User: The target is the ATP synthase F1 epsilon subunit from Chloroflexota.

Target sequence: MMADLPERMVLEVVTPEGVVLREKARELLVEASDGWIGILPGHAPLIARLKGGVLEYEGDDGRRHVTIGEGTLKVRPEKVTVLTRTAILR

Starting minibinder: MKVKVLKIPFGGFVFEVFVLFYDGSDEVDVFIFDEGDDDEFLHAFTVPADEWEEEVLKFFEEFVPEQ

Computed backbone of the complex, before any changes:
Amino acid sequence: MMADLPERMVLEVVTPEGVVLREKARELLVEASDGWIGILPGHAPLIARLKGGVLEYEGDDGRRHVTIGEGTLKVRPEKVTVLTRTAILR
Amino acid sequence: MKVKVLKIPFGGFVFEVFVLFYDGSDEVDVFIFDEGDDDEFLHAFTVPADEWEEEVLKFFEEFVPEQ
């Protein structure tokens, strides 16, 4: 390996009903209130508001999509959590 | 929408509580994490906006380690 940066992060999508999605991801793209945010493993702590729309991530089985409502993005170096009222997988 | 974030030390642990307020809604969503245990998701609930502080307090009052 060329660098010791993490290659994957845990992506969780959580609603008031519980955890809807827990996956390993190499990249997350999500629409925030003032534009798209791209998150890679190792990203510094971040909290951002999400206006709802499409969340895309690159997992082990390729690129996937989730439709989410308004919510909050909670970023840590090895874990990204989406807090939202609704999530529709696919 | 608006987000309130609290960090609550309790019982030797540190918890992170997110409270999400939505425009045009009288209800809020609350999400609770154990920051000290790999940011583990613990609990979530939806309550009227004037009840969230009391419900968070109840969660921690009921979060009693065994003896």

All structures and outcomes discussed here are computed predictions, unverified by measurement.

Where does a binder with asparagine in place of Glu16, tryptophan in place of Leu20, arginine in place of Tyr22 and serine in place of Ala44 stand relative to this parent sequence?

Expert: Far behind in predicted binding. In the parent, Glu16 forms salt bridges with target Lys74 and Arg76, while Leu20 rests against target Gly71, Thr72 and Leu83. The candidate has no reliable pose, so lost charge pairing and crowding by tryptophan are only possible explanations.

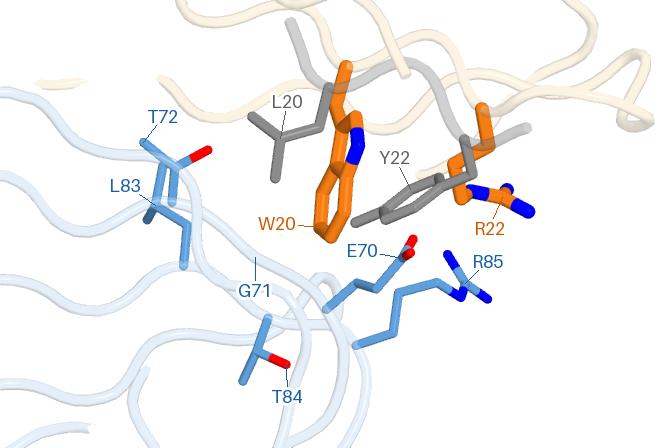
Tryptophan in place of Leu20 and arginine in place of Tyr22 near target Glu70, Leu83 and Arg85, with old side chains gray, new ones orange and target residues blue. In every panel, a dashed line is a polar contact in that particular model; the text goes by what most predictions agree on, which may be fewer bonds.

User: Is glutamine in place of Met1, phenylalanine in place of Leu20 and threonine in place of Phe31 an upgrade?

Expert: No, it is a large predicted downgrade, with no dependable placement on the target. Phe31 normally covers target Val14, Thr15, Pro16 and Leu83, a mostly nonpolar patch that threonine is probably too small to span.

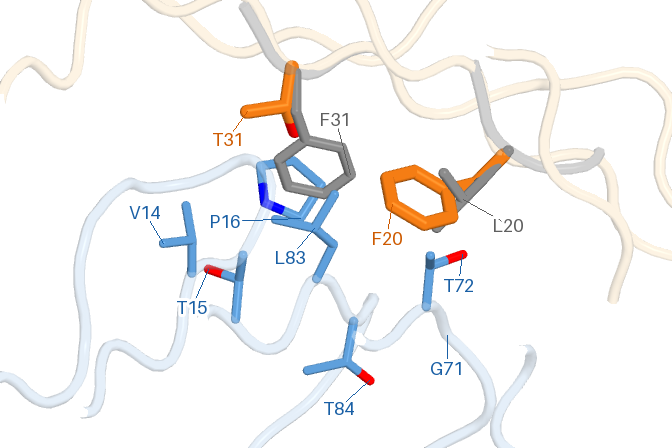
Phenylalanine in place of Leu20 and threonine in place of Phe31, overlaid on the parent's pose near target Val14, Pro16 and Leu83.

User: Assess whether asparagine in place of Lys7, phenylalanine in place of Tyr22 and aspartate in place of Ser25 are likely to gain or lose affinity.

Expert: Likely neither; predicted affinity holds, and the parent stays. Phe22 lies against target Glu70 and Arg85 as tyrosine does, suggesting the hydroxyl is dispensable. Asp25 adds a salt bridge to target Arg85, without a net gain here.

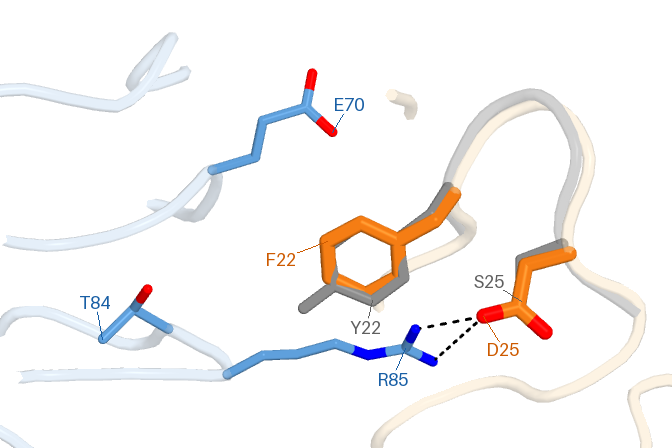
Phenylalanine in place of Tyr22 and aspartate in place of Ser25 near target Glu70 and Arg85.

User: Do aspartate in place of Glu27, alanine in place of Phe31, serine in place of Asp38 and asparagine in place of Phe41 sacrifice binding strength?

Expert: Yes, predicted strength falls sharply, and the pose is uncertain. Both phenylalanines contact target Val14 and its neighbors in the parent, so removing them plausibly strips away much of the hydrophobic contact.

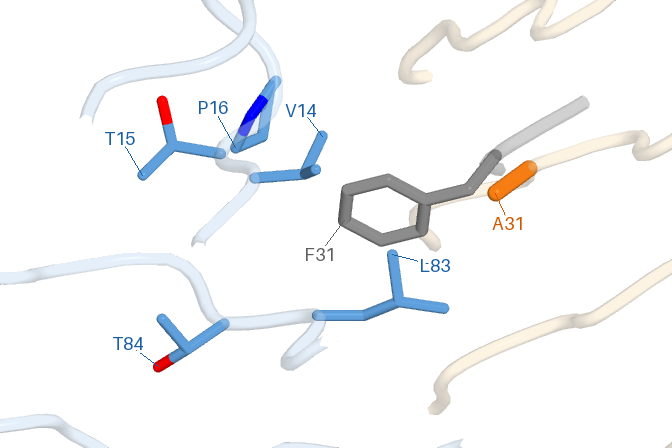
Alanine in place of Phe31 near target Val14, Pro16 and Leu83.

User: Does the candidate with isoleucine in place of Glu16, glutamine in place of Glu27, isoleucine in place of Val28 and glutamate in place of Asp39 bind more tightly?

Expert: No; modelled binding is weaker. Ile16 only grazes target Lys74 and cannot form salt bridges. Glu39 pairs with target Lys74 and Arg76, but apparently does not compensate, and binder Phe18, Leu20 and Phe33 each lose some packing.

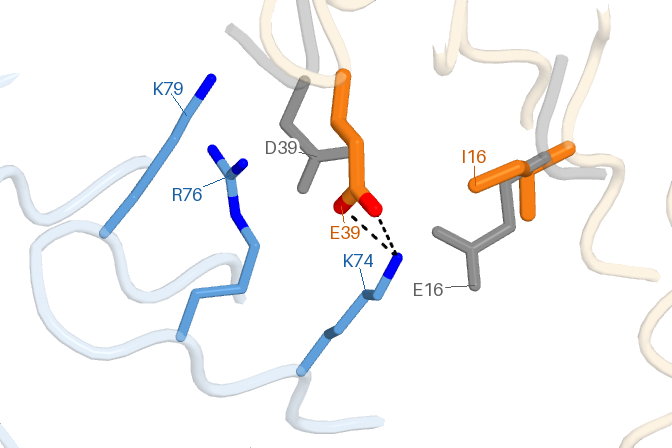
Glutamate in place of Asp39 and isoleucine in place of Glu16 near target Lys74, Arg76 and Lys79.

User: Where do phenylalanine in place of Tyr22, leucine in place of Phe41, serine in place of Ala44 and lysine in place of Glu53 leave the binder?

Expert: Ahead in predicted binding, so all four enter the parent sequence. Ser44 keeps alanine's contact with target Pro16 and adds hydrogen bonds to the target backbone at Thr15 and Pro16. That may explain the gain, though no candidate isolates it. Leu41 still meets target Val14 and Gly18, Phe22 keeps tyrosine's contacts, and Lys53 has no steady partner on the target.

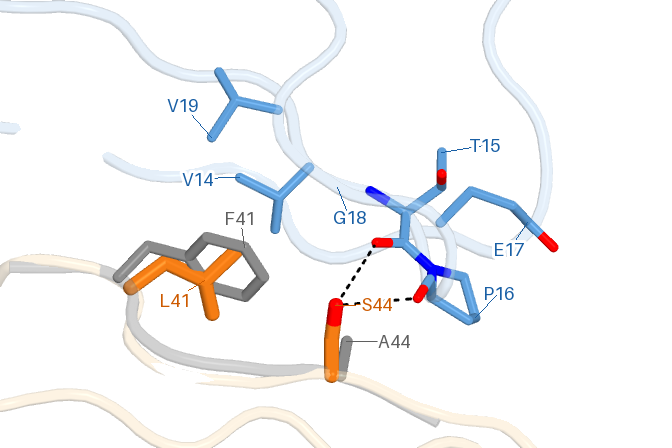
Leucine in place of Phe41 and serine in place of Ala44 along target Val14 through Val19.

User: Is glutamine in place of Glu16, isoleucine in place of Leu20 and serine in place of Phe22 an upgrade over this new parent?

Expert: No, it is a predicted downgrade. Gln16 offers a hydrogen bond to target Lys74 instead of salt bridges. Ile20 and Ser22 merely brush target Leu83 and Arg85, respectively, so looser packing may also contribute.

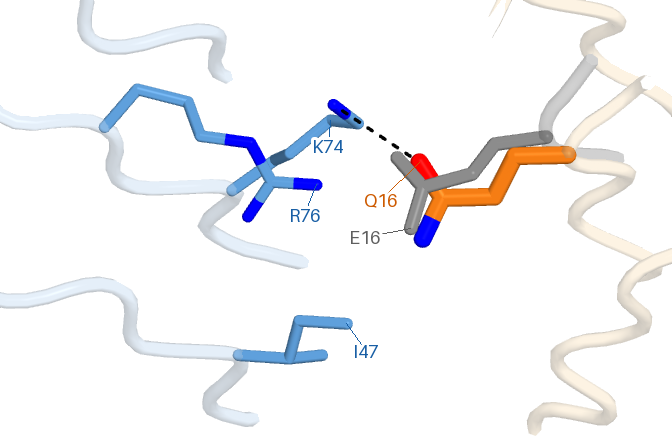
Glutamine in place of Glu16 near target Lys74 and Arg76.

User: Is affinity likely to rise or fall with aspartate in place of Ser25, valine in place of Leu42 and methionine in place of Phe60?

Expert: It is predicted to rise, and all three join the parent sequence. Asp25 turns a glancing contact with target Arg85 into a salt bridge, while Val42 and Met60 make no steady target contact. Binder Glu40 also gains salt bridges to target Arg22 and Lys79, despite nearing the like-charged target Glu12. Since Asp25 also appears in a candidate that only matches its parent, it cannot take sole credit.

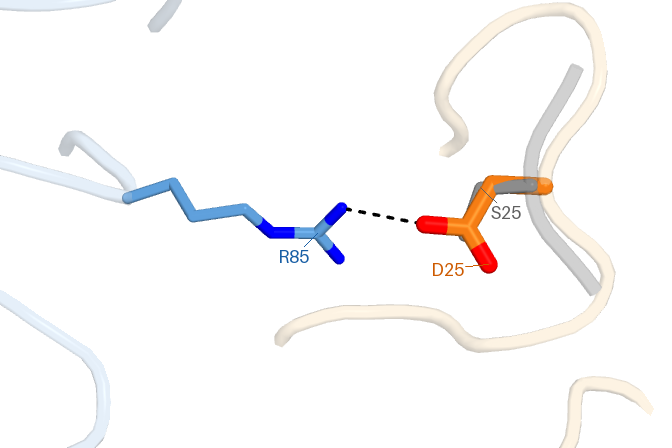
Aspartate in place of Ser25 beside target Arg85.

User: Do alanine in place of Glu16, methionine in place of Phe18, proline in place of Asp29 and asparagine in place of Asp39 sacrifice strength?

Expert: Yes, the predicted loss is large. The three acids give up their salt bridges to target Lys74, Arg76 and Arg85, and Met18 loses the ring's contact with target Thr72. Proline may also strain its strand.

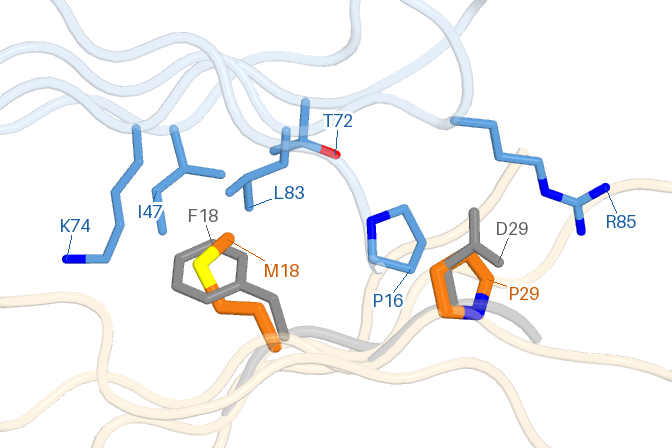
Methionine in place of Phe18 and proline in place of Asp29 near target Pro16, Thr72 and Arg85.

User: Is binding tighter with leucine in place of Met1, leucine in place of Phe31 and methionine in place of Phe45?

Expert: No; it is predicted to be far weaker. Leu1 preserves methionine's contacts and position 45 remains peripheral, which casts suspicion on Leu31. It no longer reaches target Thr15 or Pro16, and binder Ser44 loses its hydrogen bond to that threonine.

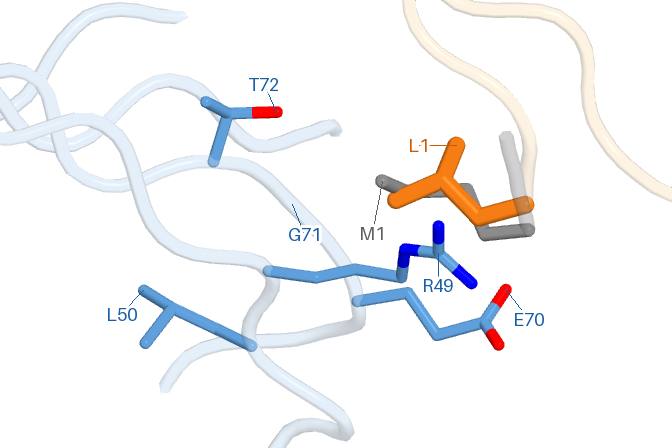
Leucine in place of Met1 near target Arg49, Glu70 and Gly71.

User: Where does the candidate with serine in place of Lys2, serine in place of Asp50 and arginine in place of Phe59 stand?

Expert: Level in predicted binding, so the parent is kept. Position 2 only skims target Arg49 either way, and the other two make no lasting target contact.

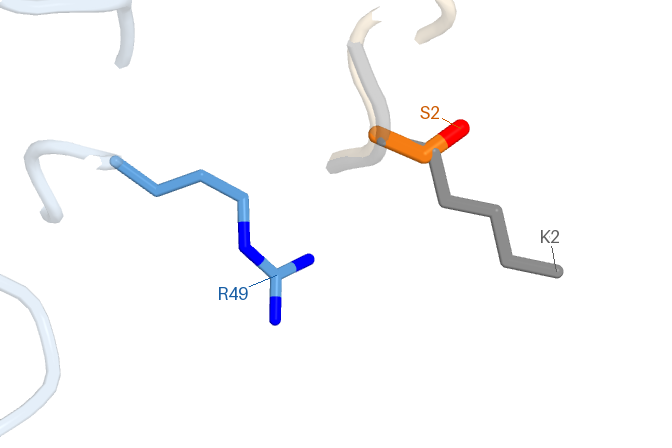
Serine in place of Lys2 near target Arg49.

User: Is isoleucine in place of Met1, tyrosine in place of Glu16, tryptophan in place of Phe33 and alanine in place of Leu41 an upgrade?

Expert: No, it is a steep computed downgrade. Ile1 loses the backbone hydrogen bond to target Arg49, Tyr16 trades salt bridges for packing against target Lys74, Trp33 misses target Thr81, and Ala41 falls short of target Val14. Any of these could contribute.

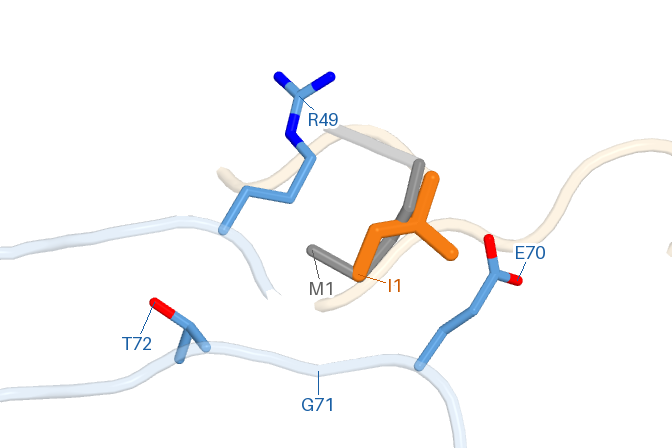
Isoleucine in place of Met1 near target Arg49, Glu70 and Gly71.

User: Assess the likely affinity change with methionine in place of Phe18, methionine in place of Phe22, glutamate in place of Asp29 and arginine in place of Glu40.

Expert: A loss is expected. Met18 lacks the ring's contacts with target Ile47 and Thr72, and reversing the charge at position 40 removes salt bridges to target Arg22 and Lys79. Met22 and Glu29 keep their predecessors' partners, making them less likely causes.

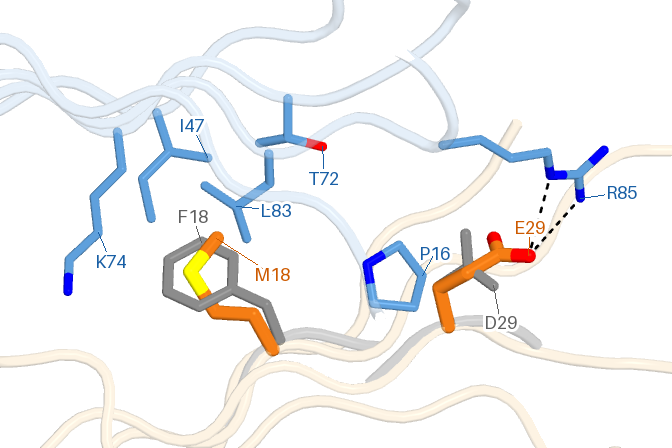
Methionine in place of Phe18 and glutamate in place of Asp29 near target Ile47, Thr72 and Arg85.

User: Do methionine in place of Lys2, alanine in place of Glu27, glycine in place of Asp38 and serine in place of Thr46 sacrifice strength?

Expert: No, predicted strength is preserved, though the parent stays. Gly38 loses a backbone hydrogen bond to target Lys79, while Ala27 gains one to target Arg85 and Ser46 settles against target Pro16. These changes may cancel.

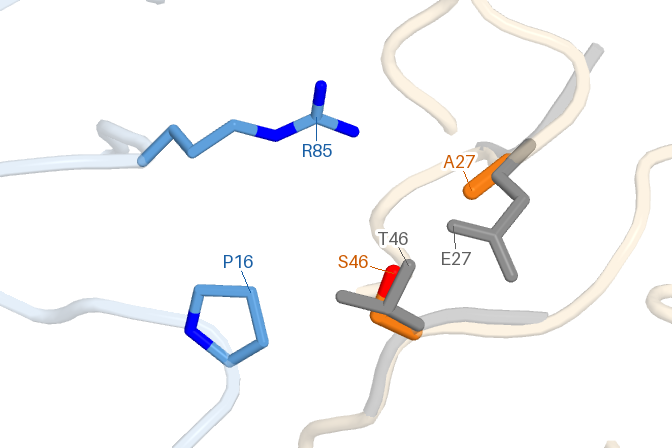
Serine in place of Thr46 and alanine in place of Glu27 near target Pro16 and Arg85.

User: Does the binder hold more tightly with glutamate in place of its own Val14, threonine in place of Val47 and histidine in place of Phe59?

Expert: No, modelled binding is essentially unchanged, and none is carried forward. These positions have no steady contact with the target before or after mutation.

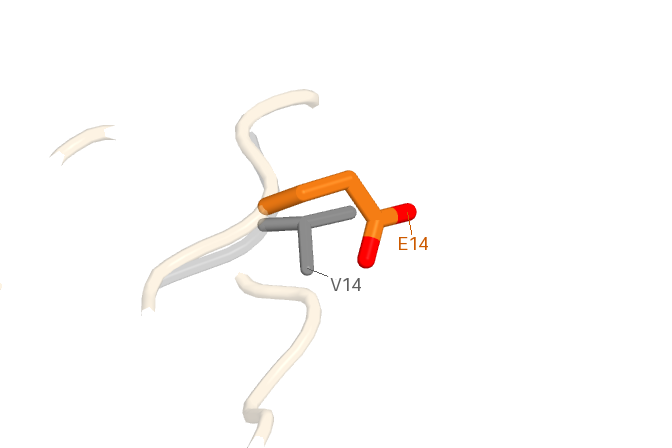
Glutamate in place of binder Val14, with no target residue close enough to draw.

User: Where do histidine in place of Glu16, phenylalanine in place of Asp38 and isoleucine in place of Leu41 put the binder?

Expert: Far behind the parent in predicted binding, and in a different pose. Glu16's salt bridges vanish, position 38 moves from target Lys79 to the area around target Pro16 and Leu83, and position 41 shifts from target Val14 to target Ile47. The new packing apparently cannot replace the original arrangement.

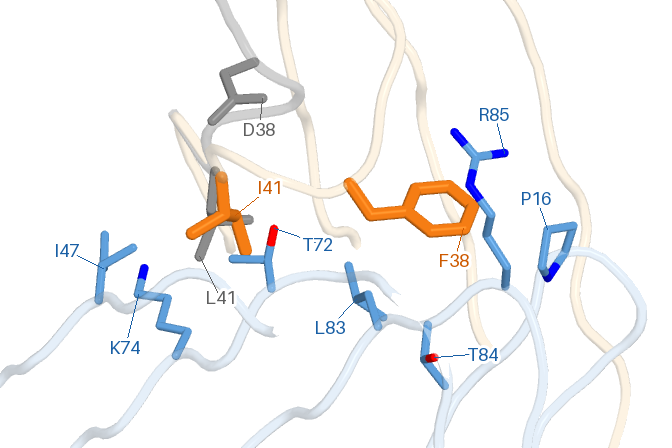
Phenylalanine in place of Asp38 and isoleucine in place of Leu41 near target Pro16, Ile47 and Leu83, with the parent overlaid on the new pose.

User: Is asparagine in place of Asp29, glutamine in place of Asp38 and threonine in place of Asp39 an upgrade?

Expert: No, it is a predicted sideways move, leaving the parent unchanged. Asn29 and Thr39 exchange salt bridges for hydrogen bonds to target Arg85 and Lys74, respectively, and Gln38 lets go of target Lys79. Binder Glu35 now pairs with target Lys74, perhaps compensating.

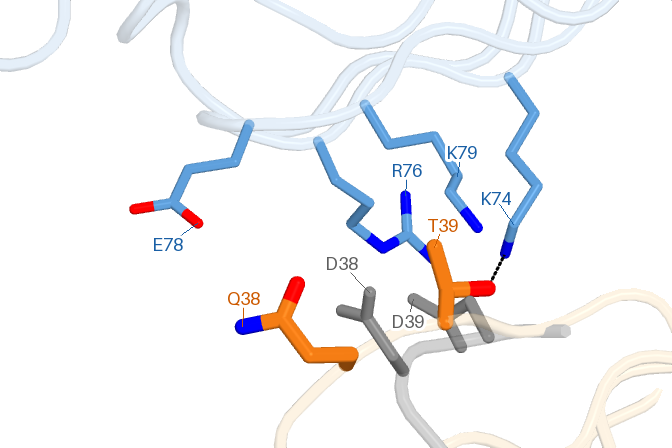
Threonine in place of Asp39 and glutamine in place of Asp38 near target Lys74, Arg76 and Lys79.

User: Are asparagine in place of Phe22, tyrosine in place of Asp29, tyrosine in place of Phe31 and leucine in place of Phe33 likely to gain or lose affinity?

Expert: A large loss is predicted. Asn22 gives up packing against target Glu70 and Arg85, and Leu33 withdraws from target Thr81 and Leu83. Tyr29 replaces a salt bridge to target Arg85 with a hydrogen bond and packing. Tyr31 keeps its contacts and hydrogen bonds to the backbone of target Thr84, seemingly too little to offset the rest.

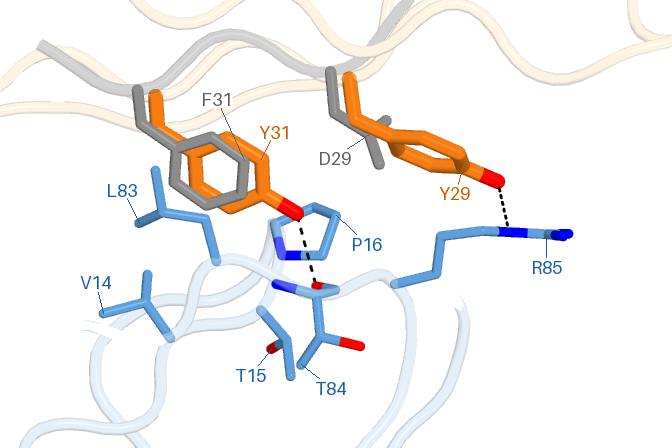
Tyrosine in place of both Phe31 and Asp29 near target Pro16, Thr84 and Arg85.

User: Which design is best overall?

Expert: The best predicted binder carries phenylalanine in place of Tyr22, aspartate in place of Ser25, leucine in place of Phe41, valine in place of Leu42, serine in place of Ala44, lysine in place of Glu53 and methionine in place of Phe60.

Final sequence: MKVKVLKIPFGGFVFEVFVLFFDGDDEVDVFIFDEGDDDELVHSFTVPADEWKEEVLKFMEEFVPEQ

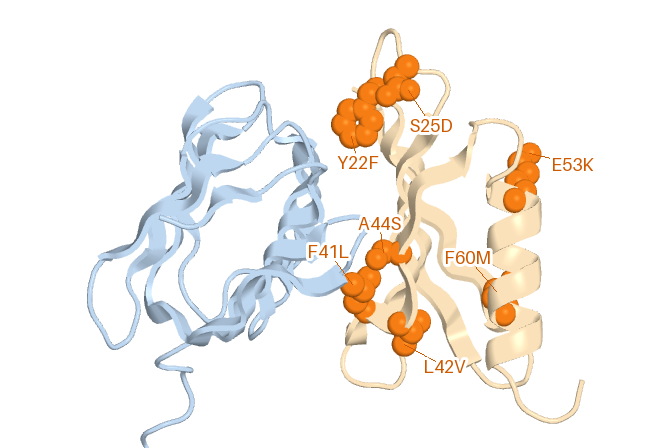
The final complex, with the target pale blue, the binder pale orange and side chains that differ from the start as orange spheres.

User: What does this target want from a binder?

Expert: The predictions favor a hydrophobic sheet face bordered by acids, although grouped mutations make each position's role an inference. Phenylalanines at binder positions 18, 31 and 33, with leucine at 20, cover target Leu83 and its surroundings. Position 22 accepts phenylalanine or tyrosine, position 41 suits leucine or phenylalanine against target Val14, and a small serine at 44 can hydrogen bond to the target backbone.

Around that core, they favor binder Glu16 facing target Lys74 and Arg76, Asp25 facing target Arg85, and Glu40 facing target Arg22 and Lys79. Binder positions 29 and 39 tolerate neutral hydrogen bonding side chains. The changes to avoid are shrinking the central rings, reshaping Leu20, removing Glu16's charge or reversing Glu40's: every candidate containing one is predicted to bind more weakly.